The target is the flagellar secretion chaperone FliS from Bacillus subtilis.

Target sequence: MAIQNPYTAYQQNSVNTATPGELTLMLYNGCLKFIRLAAQAIENDDMERKNENLIKAQNIIQELNFTLNRNIELSASMGAMYDYMYRRLVQANIKNDTGMLAEVEGYVTDFRDAWKQAIQSERKDRHGSGGIA

Starting antibody Fv, numbered sequentially along each chain: VH: QVQLQQSGPRLVRPSQTLSLTCAISGDSISKLFVAWSWIRQSPSRGLEWLGRTTVSWLNINYYAVSVKSRITVNPDTSRNQFTLQLNSVTPEDTALYYCARNGDEEGQSAIFEYWGQGTLVTVSS VL: QSALTQPASVSGSPGQSITISCTGTSSNVGLYSSVSWYQQHPDKAPKVLLYDVSKRLSGVSSRFSGSKSGNTASLTISGLQAEDQADYHCSSYAFGQRHVFGGGTKLTVL

Every structure and outcome here reflects how a prediction model sees the interface, rather than a laboratory measurement.

## Design 1

Heavy-chain Leu32 and Ser56 make no steady target contact, while the light-chain Gly96 backbone hydrogen-bonds to target Glu105. How does heavy-chain p.Leu32Ile + p.Ser56Ile + light-chain p.Gly96Asn fare?

Prediction: It probably comes out behind the start, which remains the parent, the best design so far. Ile32 reaches target Ser77 and Met81, and Ile56 meets target Asp110 and Phe111. Asn96 loses the backbone bond, which may offset those gains.

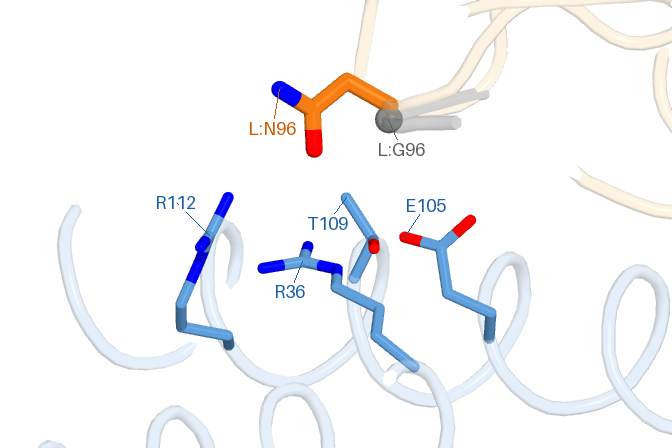
Light-chain p.Gly96Asn, old residue gray and new orange, with target Arg36, Glu105, Thr109 and Arg112 in blue. Dashes in these pictures mark polar contacts in a single prediction; the discussion ignores those that don't recur across predictions.

## Design 2

Heavy-chain Asn59 has no steady partner, and heavy-chain Ser109 grazes target Ala102 and Glu103. What follows from p.Asn59Val + p.Ser109Asn?

Prediction: The pair comes out ahead and is carried forward. Val59 rests against target Ile3, while Asn109 only brushes the surface. The added hydrophobic contact may help, though neither change is tested alone.

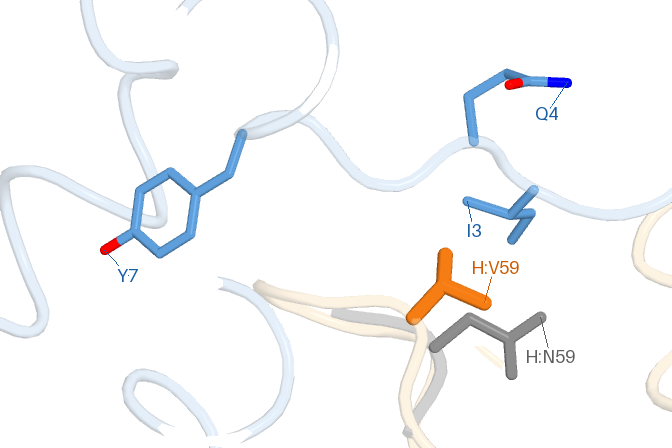
Heavy-chain p.Asn59Val with target Ile3, Gln4 and Tyr7.

## Design 3

Heavy-chain Trp57 lies against target Ser77, Met81, Tyr107 and Phe111, and heavy-chain Gly107 skims target Glu103 and Tyr107. Light-chain Tyr32 covers target Ala39, Thr98, Leu101, Ala102 and Glu105. What does heavy-chain p.Trp57Phe + p.Gly107Gln + light-chain p.Tyr32Leu do?

Prediction: It is predicted to be severely damaging, and the antibody cannot be placed reliably. Shrinking both aromatic residues may cost too much packing, but there are no dependable contacts to confirm this.

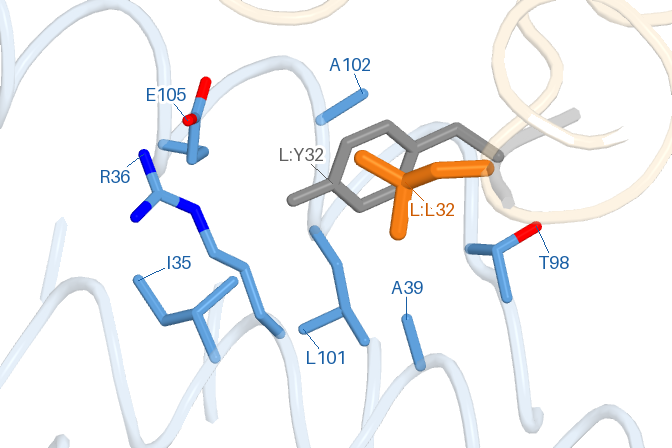
Light-chain p.Tyr32Leu with target Ala39, Thr98, Leu101 and Glu105.

## Design 4

Heavy-chain Trp57 occupies the target patch around Met81, and light-chain Tyr32 the one around Leu101. How does heavy-chain p.Trp57Ile + light-chain p.Tyr32Phe compare with the parent?

Prediction: It comes out behind. Phe32 keeps the tyrosine's contacts, while Ile57 touches target Ser77, Met78 and Met81 but misses Tyr107 and Phe111. Losing those aromatic partners in this pose may be the cost.

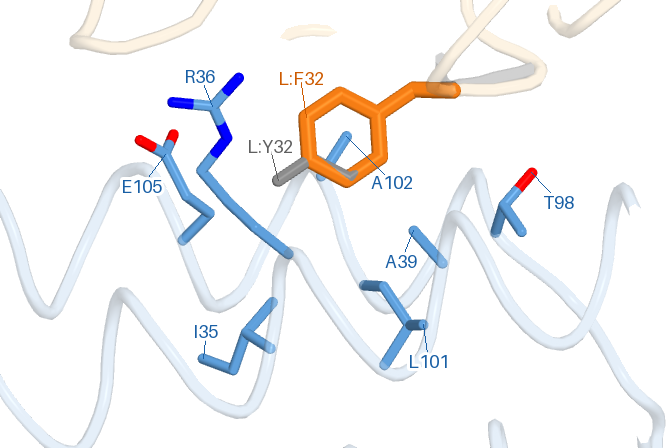
Light-chain p.Tyr32Phe with target Ala39, Leu101, Ala102 and Glu105.

## Design 5

Heavy-chain Gly107 and light-chain Ser34 only graze the target, whereas light-chain Tyr93 rests on target Ala102 and hydrogen-bonds to Glu105. What is the effect of heavy-chain p.Gly107Ser + light-chain p.Ser34Ile + p.Tyr93Asn?

Prediction: The set is probably damaging. Ser107 gains hydrogen bonds to target Arg88 and Glu103, but Ile34 adds little and Asn93 loses steady contact. Asparagine may be too short to replace the tyrosine.

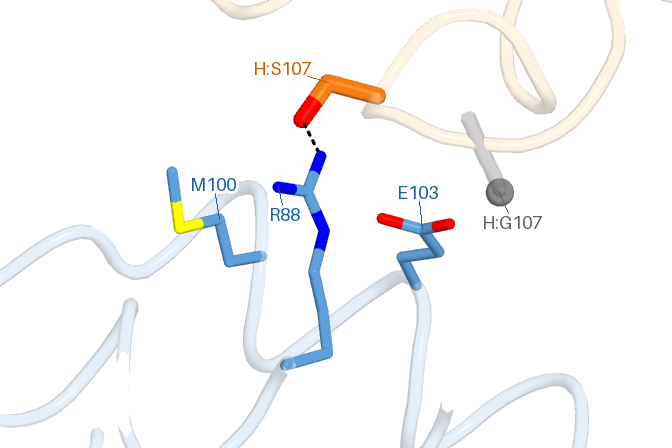
Heavy-chain p.Gly107Ser with target Arg88, Met100 and Glu103, the parent overlaid on the new pose.

## Design 6

Light-chain Ser33 and Tyr93 hydrogen-bond to target Thr98 and Glu105 respectively, and heavy-chain Gly107 makes only faint contact. Where does heavy-chain p.Gly107Thr + light-chain p.Ser33His + p.Tyr93Lys land?

Prediction: It comes out far behind. Thr107 finds no partner, His33 trades hydrogen bonds for packing on target Thr98 and Gly99, and Lys93 bonds to the target Ala102 backbone instead of pairing with Glu105. The lost light-chain bonds are a plausible cause.

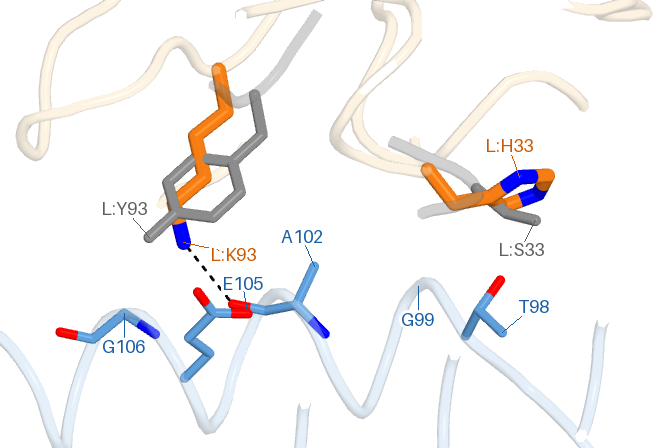
Light-chain p.Tyr93Lys + p.Ser33His with target Thr98, Gly99, Ala102 and Glu105.

## Design 7

Heavy-chain Leu58 nestles among target Pro6, Met78, Asp110, Phe111 and Ala114, and light-chain Tyr32 covers the target's Leu101 patch. What happens with heavy-chain p.Leu58Gly + light-chain p.Tyr32Phe?

Prediction: The pair is predicted to be damaging. Phe32 again preserves its patch, but Gly58 offers only a backbone hydrogen bond to target Ala2. Removing a well-packed leucine is the likelier liability.

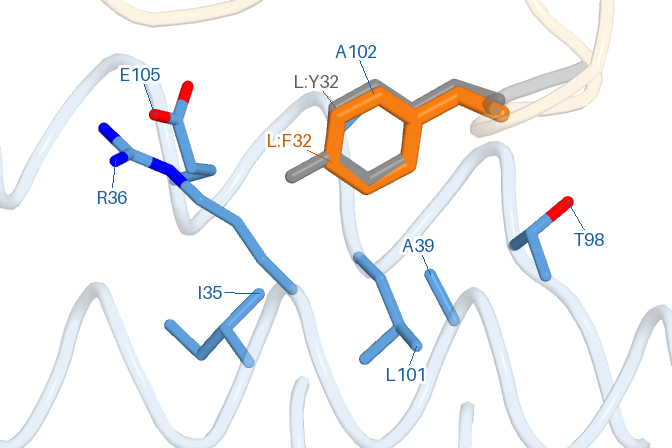
Light-chain p.Tyr32Phe with target Ala39, Thr98, Leu101 and Ala102.

## Design 8

Light-chain Leu31, Tyr32 and Phe95 together cover a target surface that includes Arg36, Ala39, Leu101 and Glu105. How does p.Leu31Lys + p.Tyr32Arg + p.Phe95Tyr perform?

Prediction: It probably comes out behind. The pose shifts, and Arg32 forms a salt bridge with target Glu105, while Lys31 and Tyr95 hardly engage. The charge pair seems not to repay the lost packing.

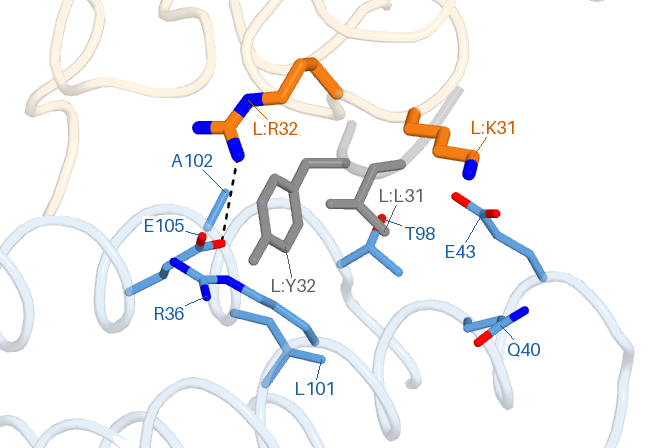
Light-chain p.Tyr32Arg + p.Leu31Lys with target Arg36, Glu43, Leu101 and Glu105.

## Design 9

Heavy-chain Trp57 sits by target Met81 and Phe111, and light-chain Gln97 hydrogen-bonds to target Gly106 and Asp110. What comes of heavy-chain p.Trp57Ile + light-chain p.Gln97Asn?

Prediction: The changes are tolerated, about level with the parent, and are not kept. Asn97 preserves the hydrogen bonds. Ile57 now meets target Met78, Asp110, Phe111 and Ala114, suggesting that a smaller hydrophobic residue can serve when it reaches Phe111.

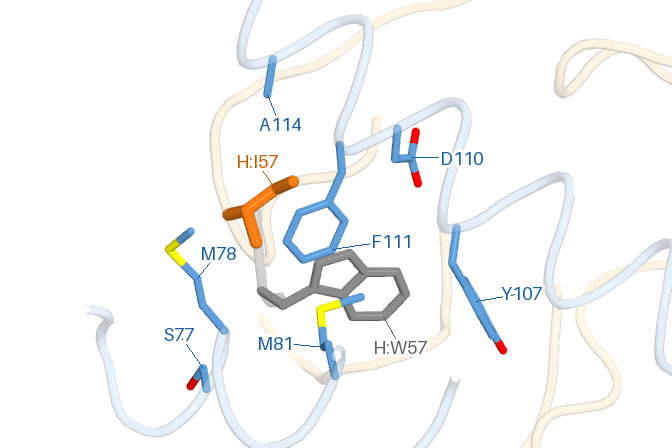
Heavy-chain p.Trp57Ile with target Met78, Met81, Phe111 and Ala114.

## Design 10

Heavy-chain Ile60 leans on target Asp110 and Asp113, heavy-chain Glu106 brushes target Tyr84, Arg88 and Glu103, and light-chain Gly96 bonds to target Glu105. What about heavy-chain p.Ile60Lys + p.Glu106Arg + light-chain p.Gly96His?

Prediction: This design comes out far behind, with no trustworthy arrangement of the complex. Arg106 might repel target Arg88, but no contacts are available to separate the changes.

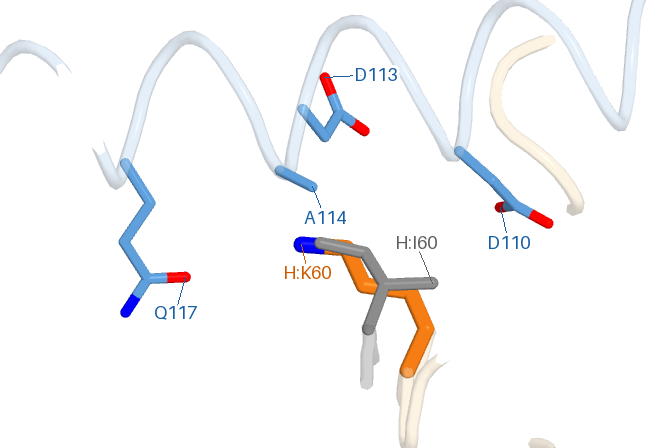
Heavy-chain p.Ile60Lys with target Asp110, Asp113, Ala114 and Gln117.

## Design 11

In the light chain, Tyr32 covers the target's Leu101 patch, Phe95 touches target Arg36 and Glu105, and Gln97 bonds to target Gly106 and Asp110. How does p.Tyr32Phe + p.Phe95Pro + p.Gln97Asn fare?

Prediction: The combination is predicted to be advantageous and becomes the parent. Phe32 retains the packing and Asn97 the hydrogen bonds, while Pro95 makes only light contact. Proline may stiffen the loop in a useful shape, although its contribution is not isolated.

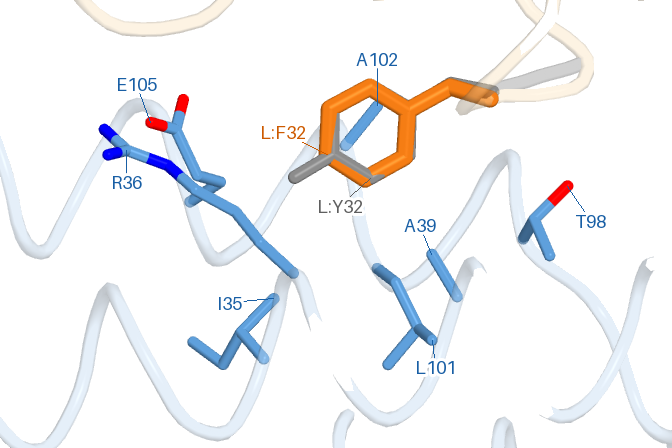
Light-chain p.Tyr32Phe with target Ile35, Ala39, Leu101 and Glu105.

## Design 12

Light-chain Leu31 lies along target Arg36, Ala39 and Gln40, and light-chain Asn97 bonds to target Gly106 and Asp110. What does p.Leu31Glu + p.Asn97Thr bring?

Prediction: The pair is severely damaging, and no reliable pose emerges. Glutamate may suit the leucine's packing site poorly, and threonine may not reach the asparagine's partners, but both ideas are conjecture.

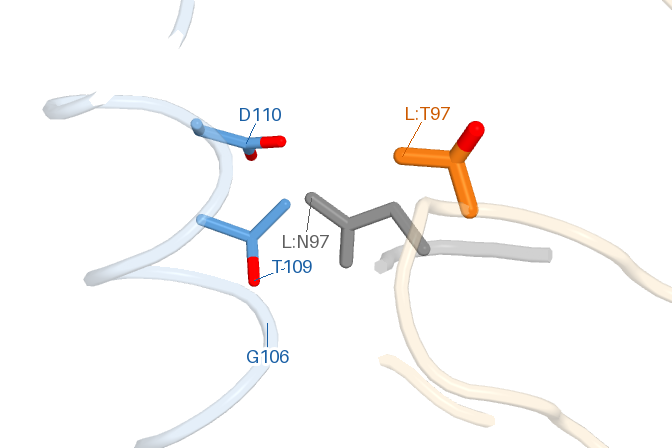
Light-chain p.Asn97Thr with target Gly106, Thr109 and Asp110.

## Design 13

Light-chain Pro95 grazes target Arg36 and Glu105, while light-chain Asn97 engages target Gly106, Thr109 and Asp110. Where does p.Pro95Phe + p.Asn97Gly stand?

Prediction: It comes out far behind the parent. Phe95 rests on target Arg36, but Gly97 has no steady contact. Because earlier parents also carry Phe95, losing the hydrogen-bonding side chain at 97 probably explains more of the drop.

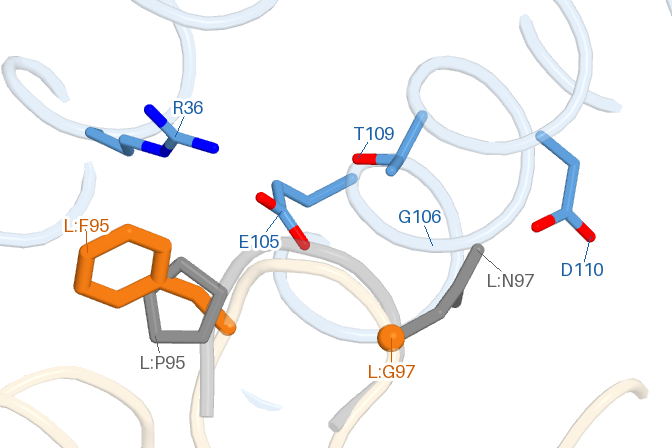
Light-chain p.Asn97Gly + p.Pro95Phe with target Arg36, Gly106, Thr109 and Asp110.

## Design 14

Heavy-chain Phe33 and Trp57 share the target surface around Met81 and Tyr107, and heavy-chain Asn109 bonds to the target Ala102 backbone. What results from p.Phe33Tyr + p.Trp57Thr + p.Asn109His?

Prediction: These changes are predicted to be highly damaging, leaving the antibody's placement uncertain. Hydroxyl groups may be unwelcome on this largely hydrophobic patch, though no contacts can be read to check.

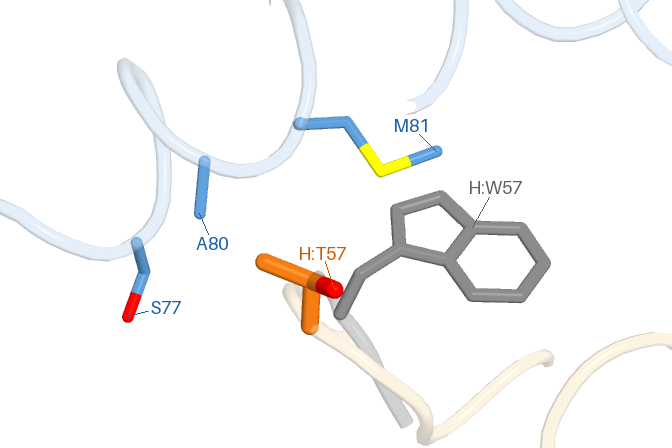
Heavy-chain p.Trp57Thr with target Ser77, Ala80 and Met81, the parent overlaid on the new pose.

## Design 15

In the heavy chain, Trp57 covers the target's Met81 patch, the Glu106 backbone bonds to target Arg88, and Ala110 has no steady partner. How does p.Trp57Ile + p.Glu106Pro + p.Ala110Gln compare?

Prediction: It comes out slightly ahead, and all three changes are kept. Ile57 fits against target Met78, Phe111 and Ala114, Pro106 skims the surface, and Gln110 hydrogen-bonds to the target Ala102 backbone. That bond and a stiffer loop may supply the small gain.

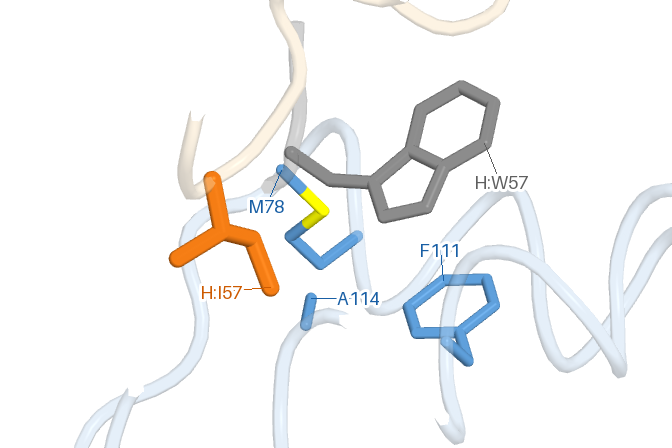
Heavy-chain p.Trp57Ile with target Met78, Phe111 and Ala114, the parent overlaid on the new pose.

## Design 16

Heavy-chain Ile60 touches target Asp113, Ala114 and Gln117, and the light-chain Gly96 backbone bonds to target Glu105. What is the effect of heavy-chain p.Ile60Tyr + light-chain p.Gly96Gln?

Prediction: The design comes out about even, so the parent stays. Gln96 keeps the backbone bond and adds hydrogen bonds to target Glu105 and Arg112, while Tyr60 retains only target Asp113. Gains and losses may cancel.

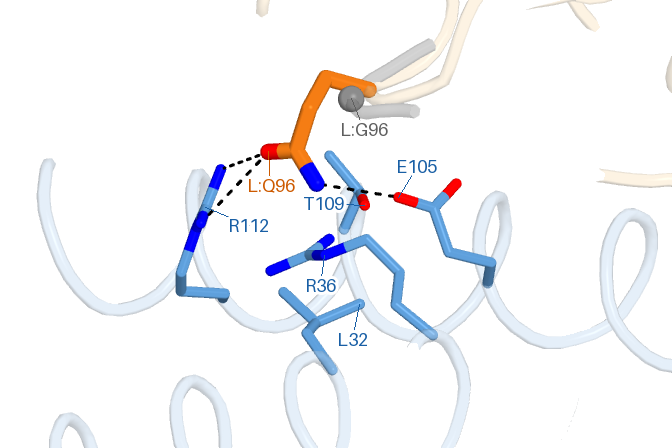
Light-chain p.Gly96Gln with target Glu105, Thr109 and Arg112.

## Design 17

Heavy-chain Gly107 and Gln110 hydrogen-bond to target Glu103 and Ala102 respectively, and light-chain Ser34 brushes that same alanine. What happens with heavy-chain p.Gly107Glu + p.Gln110His + light-chain p.Ser34Tyr?

Prediction: The set is tolerated without a gain and is not adopted. Glu107 forms a salt bridge with target Arg88, His110 keeps its bond, and both His110 and Tyr34 press on target Ala102. Backbone bonds lost at heavy-chain 107 and light-chain 33 may balance these additions.

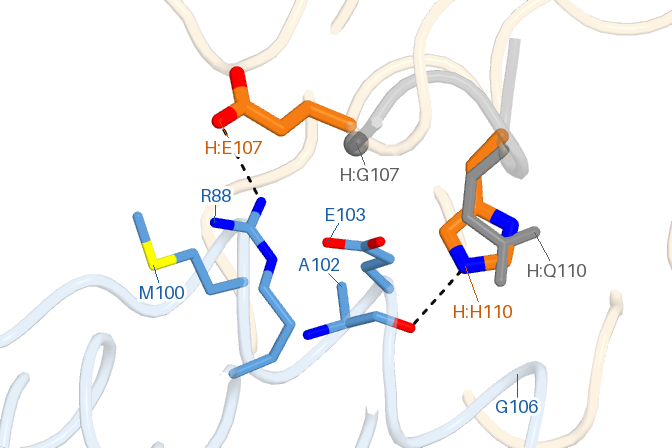
Heavy-chain p.Gln110His + p.Gly107Glu with target Arg88, Ala102 and Glu103.

## Design 18

Heavy-chain Leu32 grazes target Ser77, light-chain Pro95 now rests on target Arg36, and light-chain Asn97 bonds to target Gly106 and Asp110. How does heavy-chain p.Leu32His + light-chain p.Pro95Arg + p.Asn97His perform?

Prediction: It comes out behind. His32 hydrogen-bonds to target Ser77 and His97 preserves the asparagine's bonds, but Arg95 brings positive charge close to target Arg36. Repulsion, or a looser loop without proline, could be responsible.

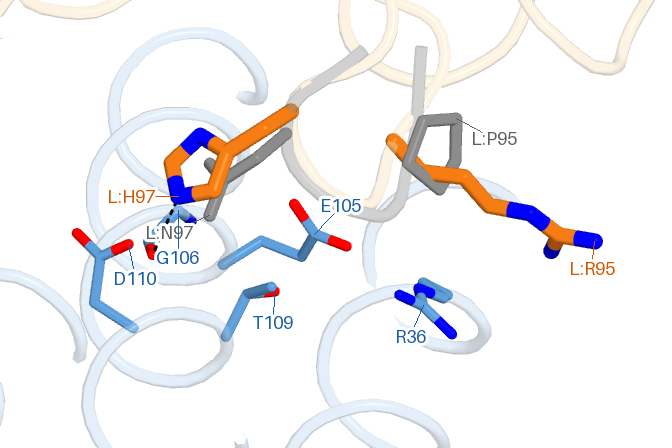
Light-chain p.Asn97His + p.Pro95Arg with target Arg36, Gly106 and Asp110.

## Design 19

Heavy-chain Phe33 meets target Met81, Tyr107 and Phe111, heavy-chain Leu58 now touches target Gln117, and light-chain Ser33 bonds to target Thr98. What follows from heavy-chain p.Phe33Ile + p.Leu58Gly + light-chain p.Ser33Asp?

Prediction: The changes are predicted to be tolerated, roughly matching the parent, which is retained. Ile33 still contacts target Met81 and Tyr107, and Asp33 keeps the backbone bond to target Thr98. Gly58 may cost less than in design 7 because the leucine has already left its hydrophobic site.

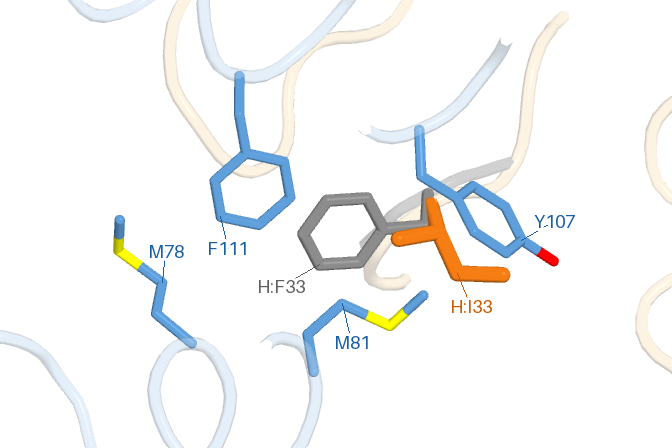
Heavy-chain p.Phe33Ile with target Met78, Met81, Tyr107 and Phe111.

## What the predictions favor

Design 15 is the best overall and comes out far ahead of the start in the prediction, with a confidently modelled interface. It carries heavy-chain p.Trp57Ile + p.Asn59Val + p.Glu106Pro + p.Ser109Asn + p.Ala110Gln and light-chain p.Tyr32Phe + p.Phe95Pro + p.Gln97Asn.

Final sequence: VH: QVQLQQSGPRLVRPSQTLSLTCAISGDSISKLFVAWSWIRQSPSRGLEWLGRTTVSILVINYYAVSVKSRITVNPDTSRNQFTLQLNSVTPEDTALYYCARNGDEPGQNQIFEYWGQGTLVTVSS VL: QSALTQPASVSGSPGQSITISCTGTSSNVGLFSSVSWYQQHPDKAPKVLLYDVSKRLSGVSSRFSGSKSGNTASLTISGLQAEDQADYHCSSYAPGNRHVFGGGTKLTVL

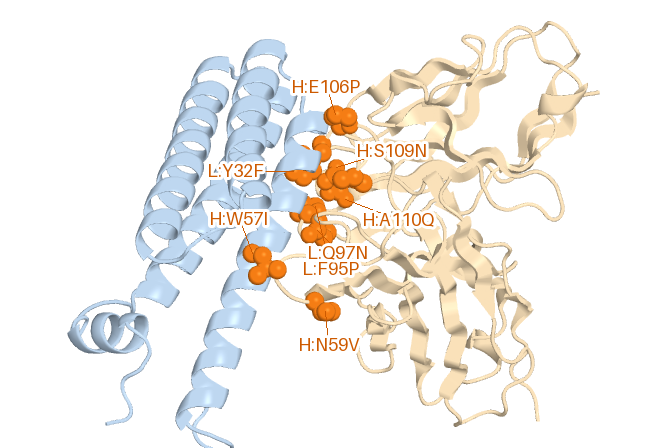
The final complex, target pale blue and binder pale orange, with side chains that differ from the start as orange spheres.

Because every design combines changes, preferences at single positions remain inferences. The predictions favor hydrophobic residues at heavy-chain 33 and 57, against target Met78, Met81, Tyr107 and Phe111, where isoleucine can suffice. They also favor an aromatic ring at light-chain 32, over target Ala39, Leu101 and Ala102, with light-chain Leu31 alongside and proline at light-chain 95.

Around this packing, the preferred designs satisfy the target's polar groups. Light-chain Tyr93 and the Gly96 backbone bond to target Glu105, light-chain Ser33 to target Thr98, and light-chain Asn97 to target Gly106 and Asp110. Heavy-chain Tyr62 bonds to target Thr109, Asp110 and Asp113, while the amides at heavy-chain 109 and 110 reach the target backbone. Heavy-chain Arg52 and light-chain Lys55 and Lys68, never varied here, pair with target Asp110, Asp97 and Glu43 respectively.

The predictions disfavor designs that remove the rings at light-chain 32 or 93, put glycine or threonine at light-chain 97, strip away a well-packed leucine, or place positive charge near target Arg36 or Arg88. New contacts alone are often not enough, so the favored approach is to add them while preserving the existing packing and hydrogen bonds.